Designing a minibinder against a heme iron utilization protein

A glutamate in a surface loop is the landmark of this site on a heme iron utilization protein from Gammaproteobacteria. More acidic residues lie around it, along with nonpolar patches on nearby helices and strands. All structures and binding effects here come from computation, not experiment.

Target sequence: MSHTDVLADTAPKADAVTKNDAVHSELCRQLAELSEKEMSASTQELAARFGVSEYQLVAALPEEMAVMAHGSWAQSLLEELTGWGQLTTIVESEGSIFEFKGAFPAGKPGHGYFNLYSKEGTGLHGHLLLSQVSHIALLAKPFMGKASYSLQFFAANGRTMFKVYLGRDKQRQLLPEQVALFEQLRVRLIAQPQPAAE

Starting 84-residue minibinder: MRSRAEVIRAGLERAQRMDREERVRAVRRLAETFRGDPPLFASVVAEVLVKNRKTMSLYDRSFLLRGLPRPSRVEVYKRIAKRL

Predicted starting complex, target first:
Amino acid sequence: MSHTDVLADTAPKADAVTKNDAVHSELCRQLAELSEKEMSASTQELAARFGVSEYQLVAALPEEMAVMAHGSWAQSLLEELTGWGQLTTIVESEGSIFEFKGAFPAGKPGHGYFNLYSKEGTGLHGHLLLSQVSHIALLAKPFMGKASYSLQFFAANGRTMFKVYLGRDKQRQLLPEQVALFEQLRVRLIAQPQPAAE
Amino acid sequence: MRSRAEVIRAGLERAQRMDREERVRAVRRLAETFRGDPPLFASVVAEVLVKNRKTMSLYDRSFLLRGLPRPSRVEVYKRIAKRL
């Protein structure tokens, strides 16, 4: 019996990335009651406040703020981002935060990775293990008192792998063409079936 | 004599001056009044949201949309995307 539980741990784990009815419903209610100042906190801070994973937190946000896509969309979404111009890619590791500001790099599948590259050999490079992406959120919510738009990529355990934020101009304003692209992408994802990770 | 679009727009502008809970209820009532013409309603909502995008936070936008049935919200999103 215990070995069956270990074997089940290698299959897609619904509990880490699913919407459990009772926990999810209560979290939705709590988030709906937040003030604008409280809602402007980071998803990491909110997840810590409510004792949930960042995935669970984002999945409980109102649909007006967050739309979820299955992780199988990861490569096509990243390829689309290459045409959006200035973006900010964020990776957090044990409290350290790396930020890359620039166009999202092109990539090529190979050896089990999506391999990011730049023709000049500069900019964001890396090897993305996209098979580990369970879900992707399109997030449009206040952050630090401003409108903020991002794609957030989650692993099966509900932790964030990385985030891609829409860029800003010299006056720190969002770029209207990027917001339009984001909203068009939201519309396409709203029409997609949700994964069976319940 | 106002057109139906002007009635909807005026109703949304009044709702924006309410507190957030009253706003949700006011927008829900407005949607119910115009349920016979969902495309018109969604078009006017999207117009107001796009027009006010620099003065209305994403939080306040959520409170205009929260009372709407999901099919209505989806139609609003489609029209927002087209207007941007």

That glutamate is the target's Glu64, and the binder meets it and its surroundings mainly through helices 4 and 5. Each design makes changes in the binder and is compared with the template, the best design so far.

Design 1. Y77N with L84Q sharply decreases predicted affinity. In the template, binder Tyr77 on helix 5 hydrogen-bonds to the target's Glu64 backbone and lies against Arg186 and Ile190, while the terminal Leu84 covers target Ala180 and Glu183. Both replacements offer less nonpolar surface, but no reliable pose emerges to show which matters.

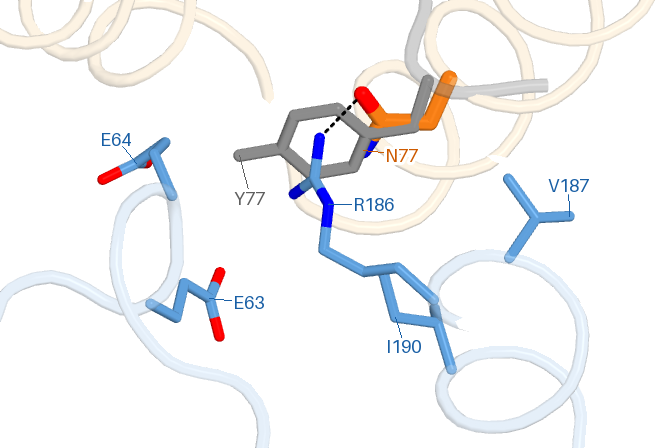
Y77N near target Glu64, Arg186 and Ile190, with the old side chain gray, the new one orange and target residues blue. Dashes in these pictures mark polar contacts in a single prediction; the text goes by what most predictions agree on, which may be fewer bonds.

Design 2. Y59S with L65M makes a far poorer predicted binder. On binder helix 4, Tyr59 rests on target Ser35, Glu36 and Met39 and hydrogen-bonds to the Leu34 backbone; binder Leu65 touches target Glu64. The variant cannot be placed confidently, possibly because serine is too small to stand in for the ring.

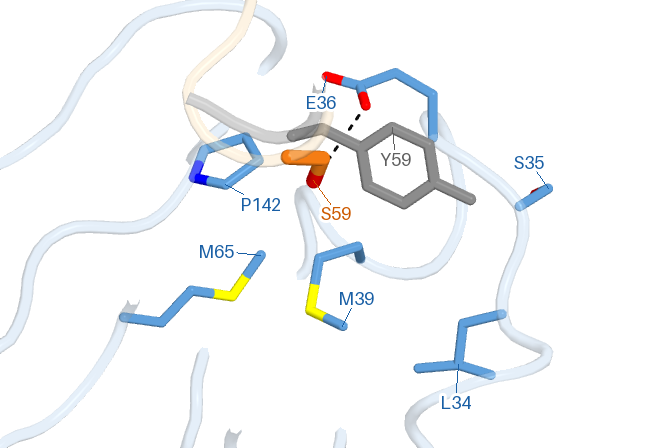
Y59S near target Leu34, Ser35, Glu36 and Met39.

Design 3. R20E with R70T is predicted to impair binding severely. Binder Arg20, on helix 2, only grazes target Glu36, but Arg70, on helix 5, forms a salt bridge with target Glu63. No dependable pose results. Making the binder more negative plausibly suits this acidic surface badly.

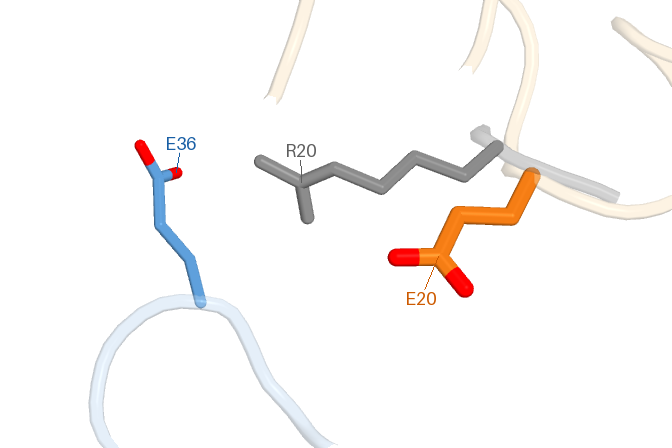
R20E near target Glu36, with the variant laid onto the template's pose.

Design 4. With R70H and Y77N, predicted affinity decreases steeply. Binder His70 hydrogen-bonds to target Glu63 in place of the salt bridge. Asn77 hydrogen-bonds to target Arg186 but gives up the tyrosine's contacts with Glu64 and Ile190. The new bonds, and added contact between binder Ala81 and target Val187, apparently cannot compensate.

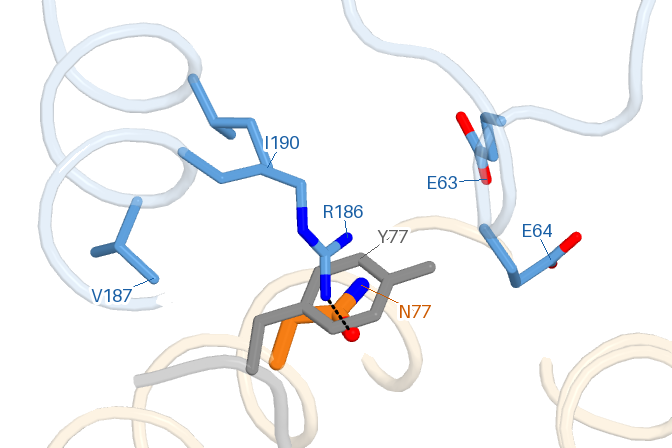
Y77N near target Glu64, Arg186 and Ile190.

Design 5. R61A with L65M is predicted to be harmful. Shortening Arg61 on binder helix 4 removes its salt bridge with target Glu183, though it also relieves an approach to the like-charged Arg186. Binder Met65 still touches target Glu64, while binder Ser62 loses its hydrogen bond there. The missing polar links may explain the decline.

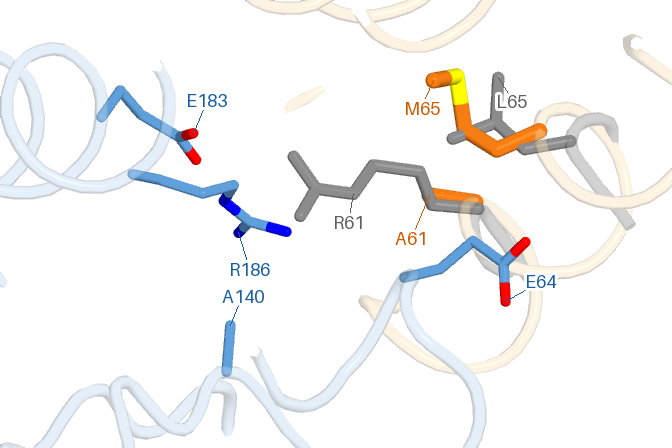
R61A and L65M near target Glu64, Glu183 and Arg186.

Design 6. Y77T with L84A gives a much poorer predicted binder. Binder Thr77 scarcely reaches target Arg186, Val187 and Ile190, and Ala84 keeps target Ala180 but loses Glu183. Both side chains seem too short to cover this target helix.

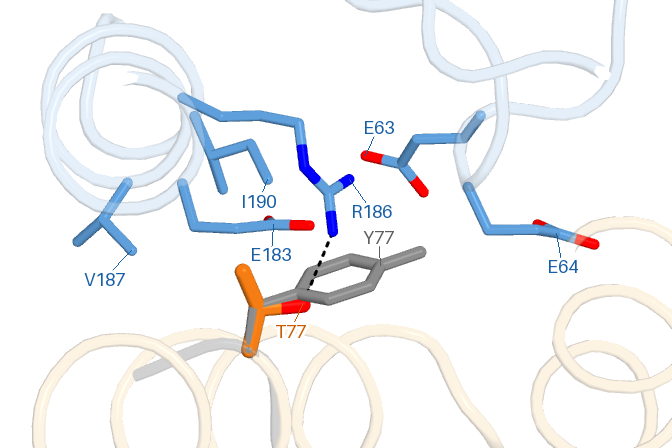
Y77T near target Arg186, Val187 and Ile190.

Design 7. L58M with Y59W is predicted to be very harmful. Leu58, on binder helix 4, normally sits against the target's strand residues Ala140, Lys141, Ala147 and Tyr149; methionine instead meets Glu36, Met39, Met65 and Pro142. Binder Trp59 keeps the backbone bond to target Leu34 and reaches Leu31 and Ala32. New contacts form, but the binder's Ser57 hydrogen bond to target Glu36 and Arg61 salt bridge to Glu183 disappear, suggesting a disturbed fit.

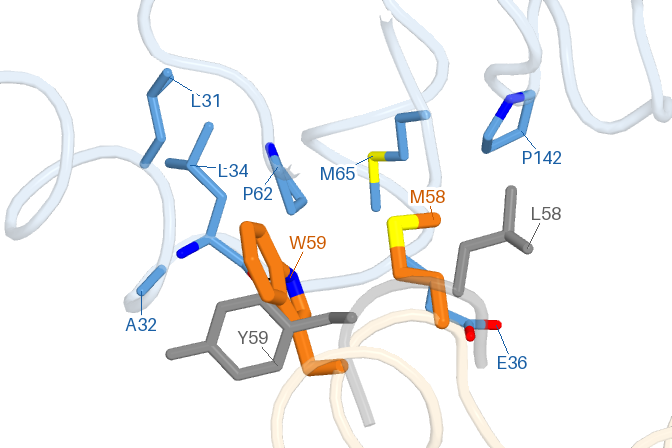
L58M and Y59W near target Leu31, Ala32, Glu36 and Pro142, with the old binder laid onto the new pose.

Design 8. R20V with S72T increases predicted affinity, and this design becomes the template. Binder Val20 drops the arginine's faint contact with target Glu36, and position 72 on helix 5 has no steady contact before or after. Binder Ser62 now touches target Met65, but the contacts do not really explain the gain.

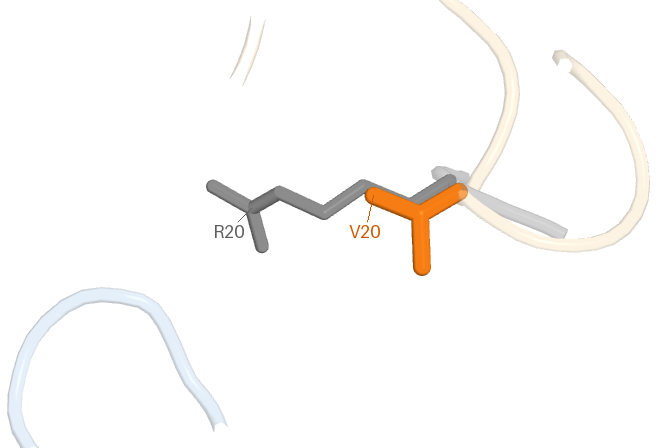
R20V, with the old binder laid onto the new pose and no target residue close enough to draw.

Design 9. Predicted affinity decreases greatly with L58F and S62Y. Binder Leu58 fits against the target's strands, and the small Ser62 on helix 4 hydrogen-bonds to target Glu64 beside Met65. Aromatic rings may crowd these places, though there is no trustworthy pose to check.

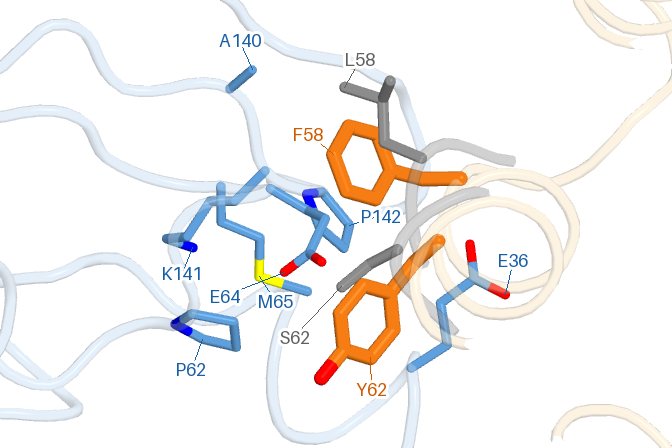
L58F and S62Y near target Glu64, Met65, Ala140 and Lys141.

Design 10. L65Y with L84K is predicted to impair binding badly. One change puts a bulky ring where binder Leu65 meets target Glu64; the other puts a charge where Leu84 meets target Ala180 and Glu183. Either could disrupt packing, and the pose is left uncertain.

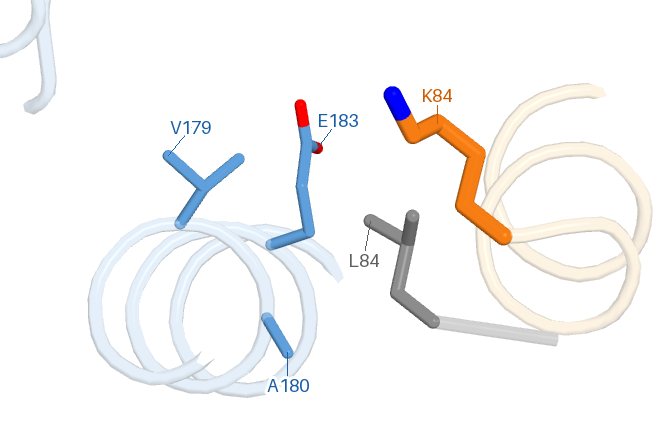
L84K near target Val179, Ala180 and Glu183.

Design 11. Y59W with Y77R is a far poorer predicted binder, with no convincing pose. Tryptophan may be too large for binder Tyr59's place by target Met39. Arginine at binder position 77 could repel target Arg186, on which the tyrosine rests.

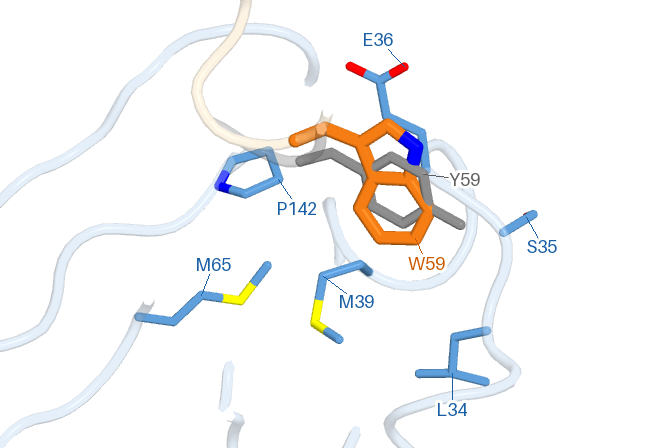
Y59W near target Leu34, Ser35, Glu36 and Met39.

Design 12. S62D with L65I is predicted to be strongly harmful. Aspartate brings a negative charge to where binder Ser62 hydrogen-bonds with target Glu64, and isoleucine reshapes binder Leu65's contact with that same residue. Repulsion is a reasonable guess, but the complex is not modelled confidently.

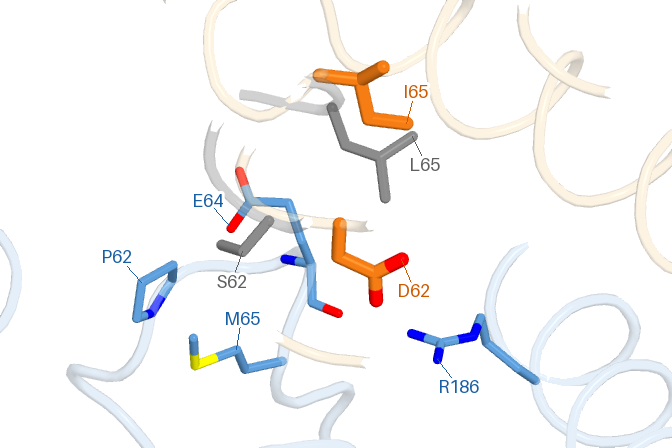
S62D and L65I near target Pro62, Glu64 and Met65, with the variant laid onto the template's pose.

Design 13. E21K with R79G is predicted to improve binding. On binder helix 2, Glu21 has no steady target contact, whereas lysine forms a salt bridge with target Glu33. Position 79 on helix 5 makes no steady contact either way. The bridge is a plausible cause, although the changes are not tested separately. Both carry into the new template.

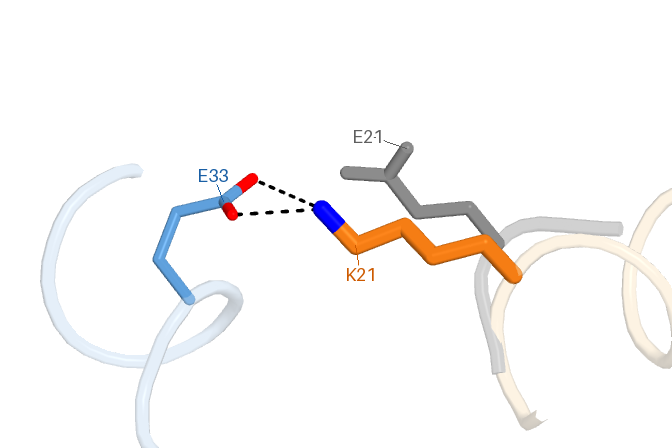
E21K near target Glu33.

Design 14. Y59F with D60K greatly decreases predicted affinity. Replacing Asp60 on binder helix 4 removes a like charge near target Glu36, yet lysine finds no steady partner. The pose shifts, and binder Phe59 moves toward target Leu31, Leu61 and Pro62. Despite new contacts elsewhere, the binder loses its links from Lys21 to target Glu33, Ser57 to Glu36 and Leu58 to Ala140.

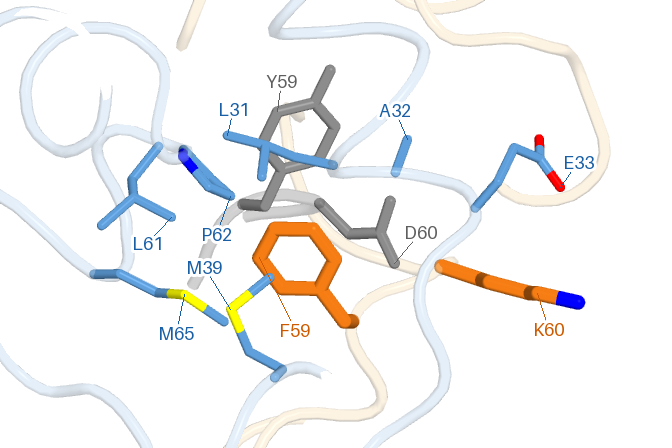
Y59F and D60K near target Leu31, Ala32, Leu61 and Pro62, with the old binder laid onto the new pose.

Design 15. Y59F with V74I is predicted to be harmless but no real help, so the template stays. Binder Phe59 loses the hydrogen bond to target Leu34 while still covering Ser35, Glu36 and Met39. On binder helix 5, Ile74 meets target Ile190 as valine does. The tyrosine hydroxyl looks dispensable, which points toward D60K as the problem in design 14.

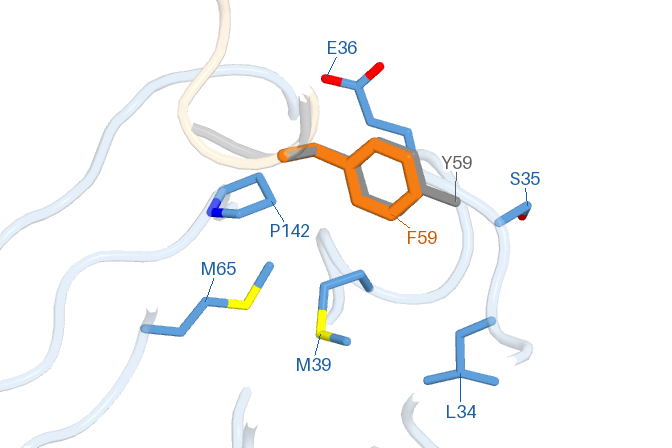
Y59F near target Leu34, Ser35, Glu36 and Met39.

Design 16. S62R with K78M is predicted to impair binding heavily. Binder Arg62 hydrogen-bonds to the target's Ala32 backbone instead of Glu64, while Met78 on helix 5 keeps the lysine's contact with target Val187. Binder Lys21 loses its salt bridge, and Arg66 stops packing on target Pro62 and Glu64. The long arginine may be unsettling the interface despite its complementary charge.

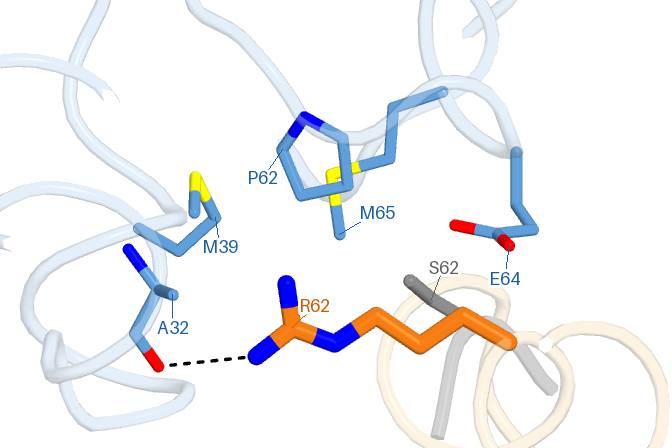
S62R near target Ala32, Pro62 and Glu64.

Design 17. A26S with Y59F leaves predicted affinity about the same, and the template is kept. Position 26 on binder helix 2 has no steady target contact with either side chain. Phe59 again covers target Ser35, Glu36 and Met39, supporting the idea that the ring matters more than its hydroxyl.

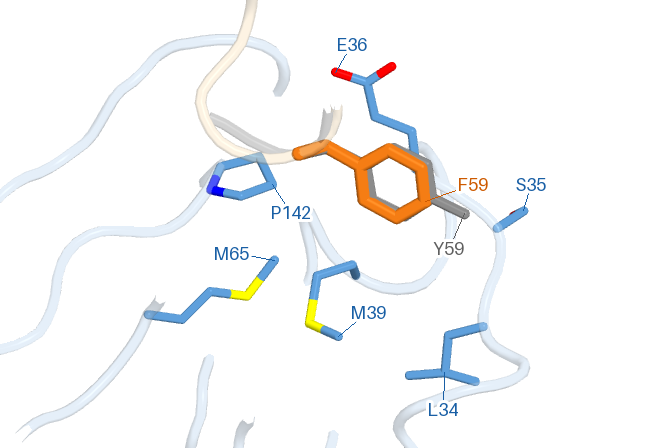
Y59F near target Ser35, Glu36 and Met39.

The best overall is design 13, which carries R20V, E21K, S72T and R79G. It is a better predicted binder than the start, and its interface is modelled with confidence.

Final sequence: MRSRAEVIRAGLERAQRMDVKERVRAVRRLAETFRGDPPLFASVVAEVLVKNRKTMSLYDRSFLLRGLPRPTRVEVYKGIAKRL

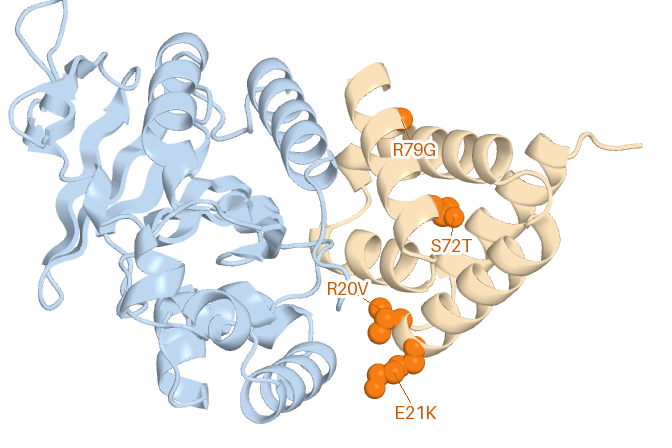
The final complex, with the target pale blue, the binder pale orange and side chains that differ from the start as orange spheres.

So what does this target want? Because the changes come in pairs, single-position preferences are inferences. The predictions favor positive side chains that reach its glutamates: binder Arg66, Arg70 and Arg73 at target Glu63 and Glu64, Arg61 at Glu183, and Lys21 at Glu33. They also favor keeping the small, polar binder Ser62 and nonpolar Leu65 beside target Glu64.

For packing, they favor binder Leu58 against the target's strands, tyrosine or phenylalanine at 59 over target Met39, Tyr77 against target Arg186 and Ile190, valine or isoleucine at 74, and Leu84 by target Ala180. They argue against shrinking either tyrosine, using tryptophan at 59, or putting bulk or charge at 62. Positive charge is not favored everywhere: the designs adding it at binder positions 60, 62, 77 or 84 are all much poorer predicted binders.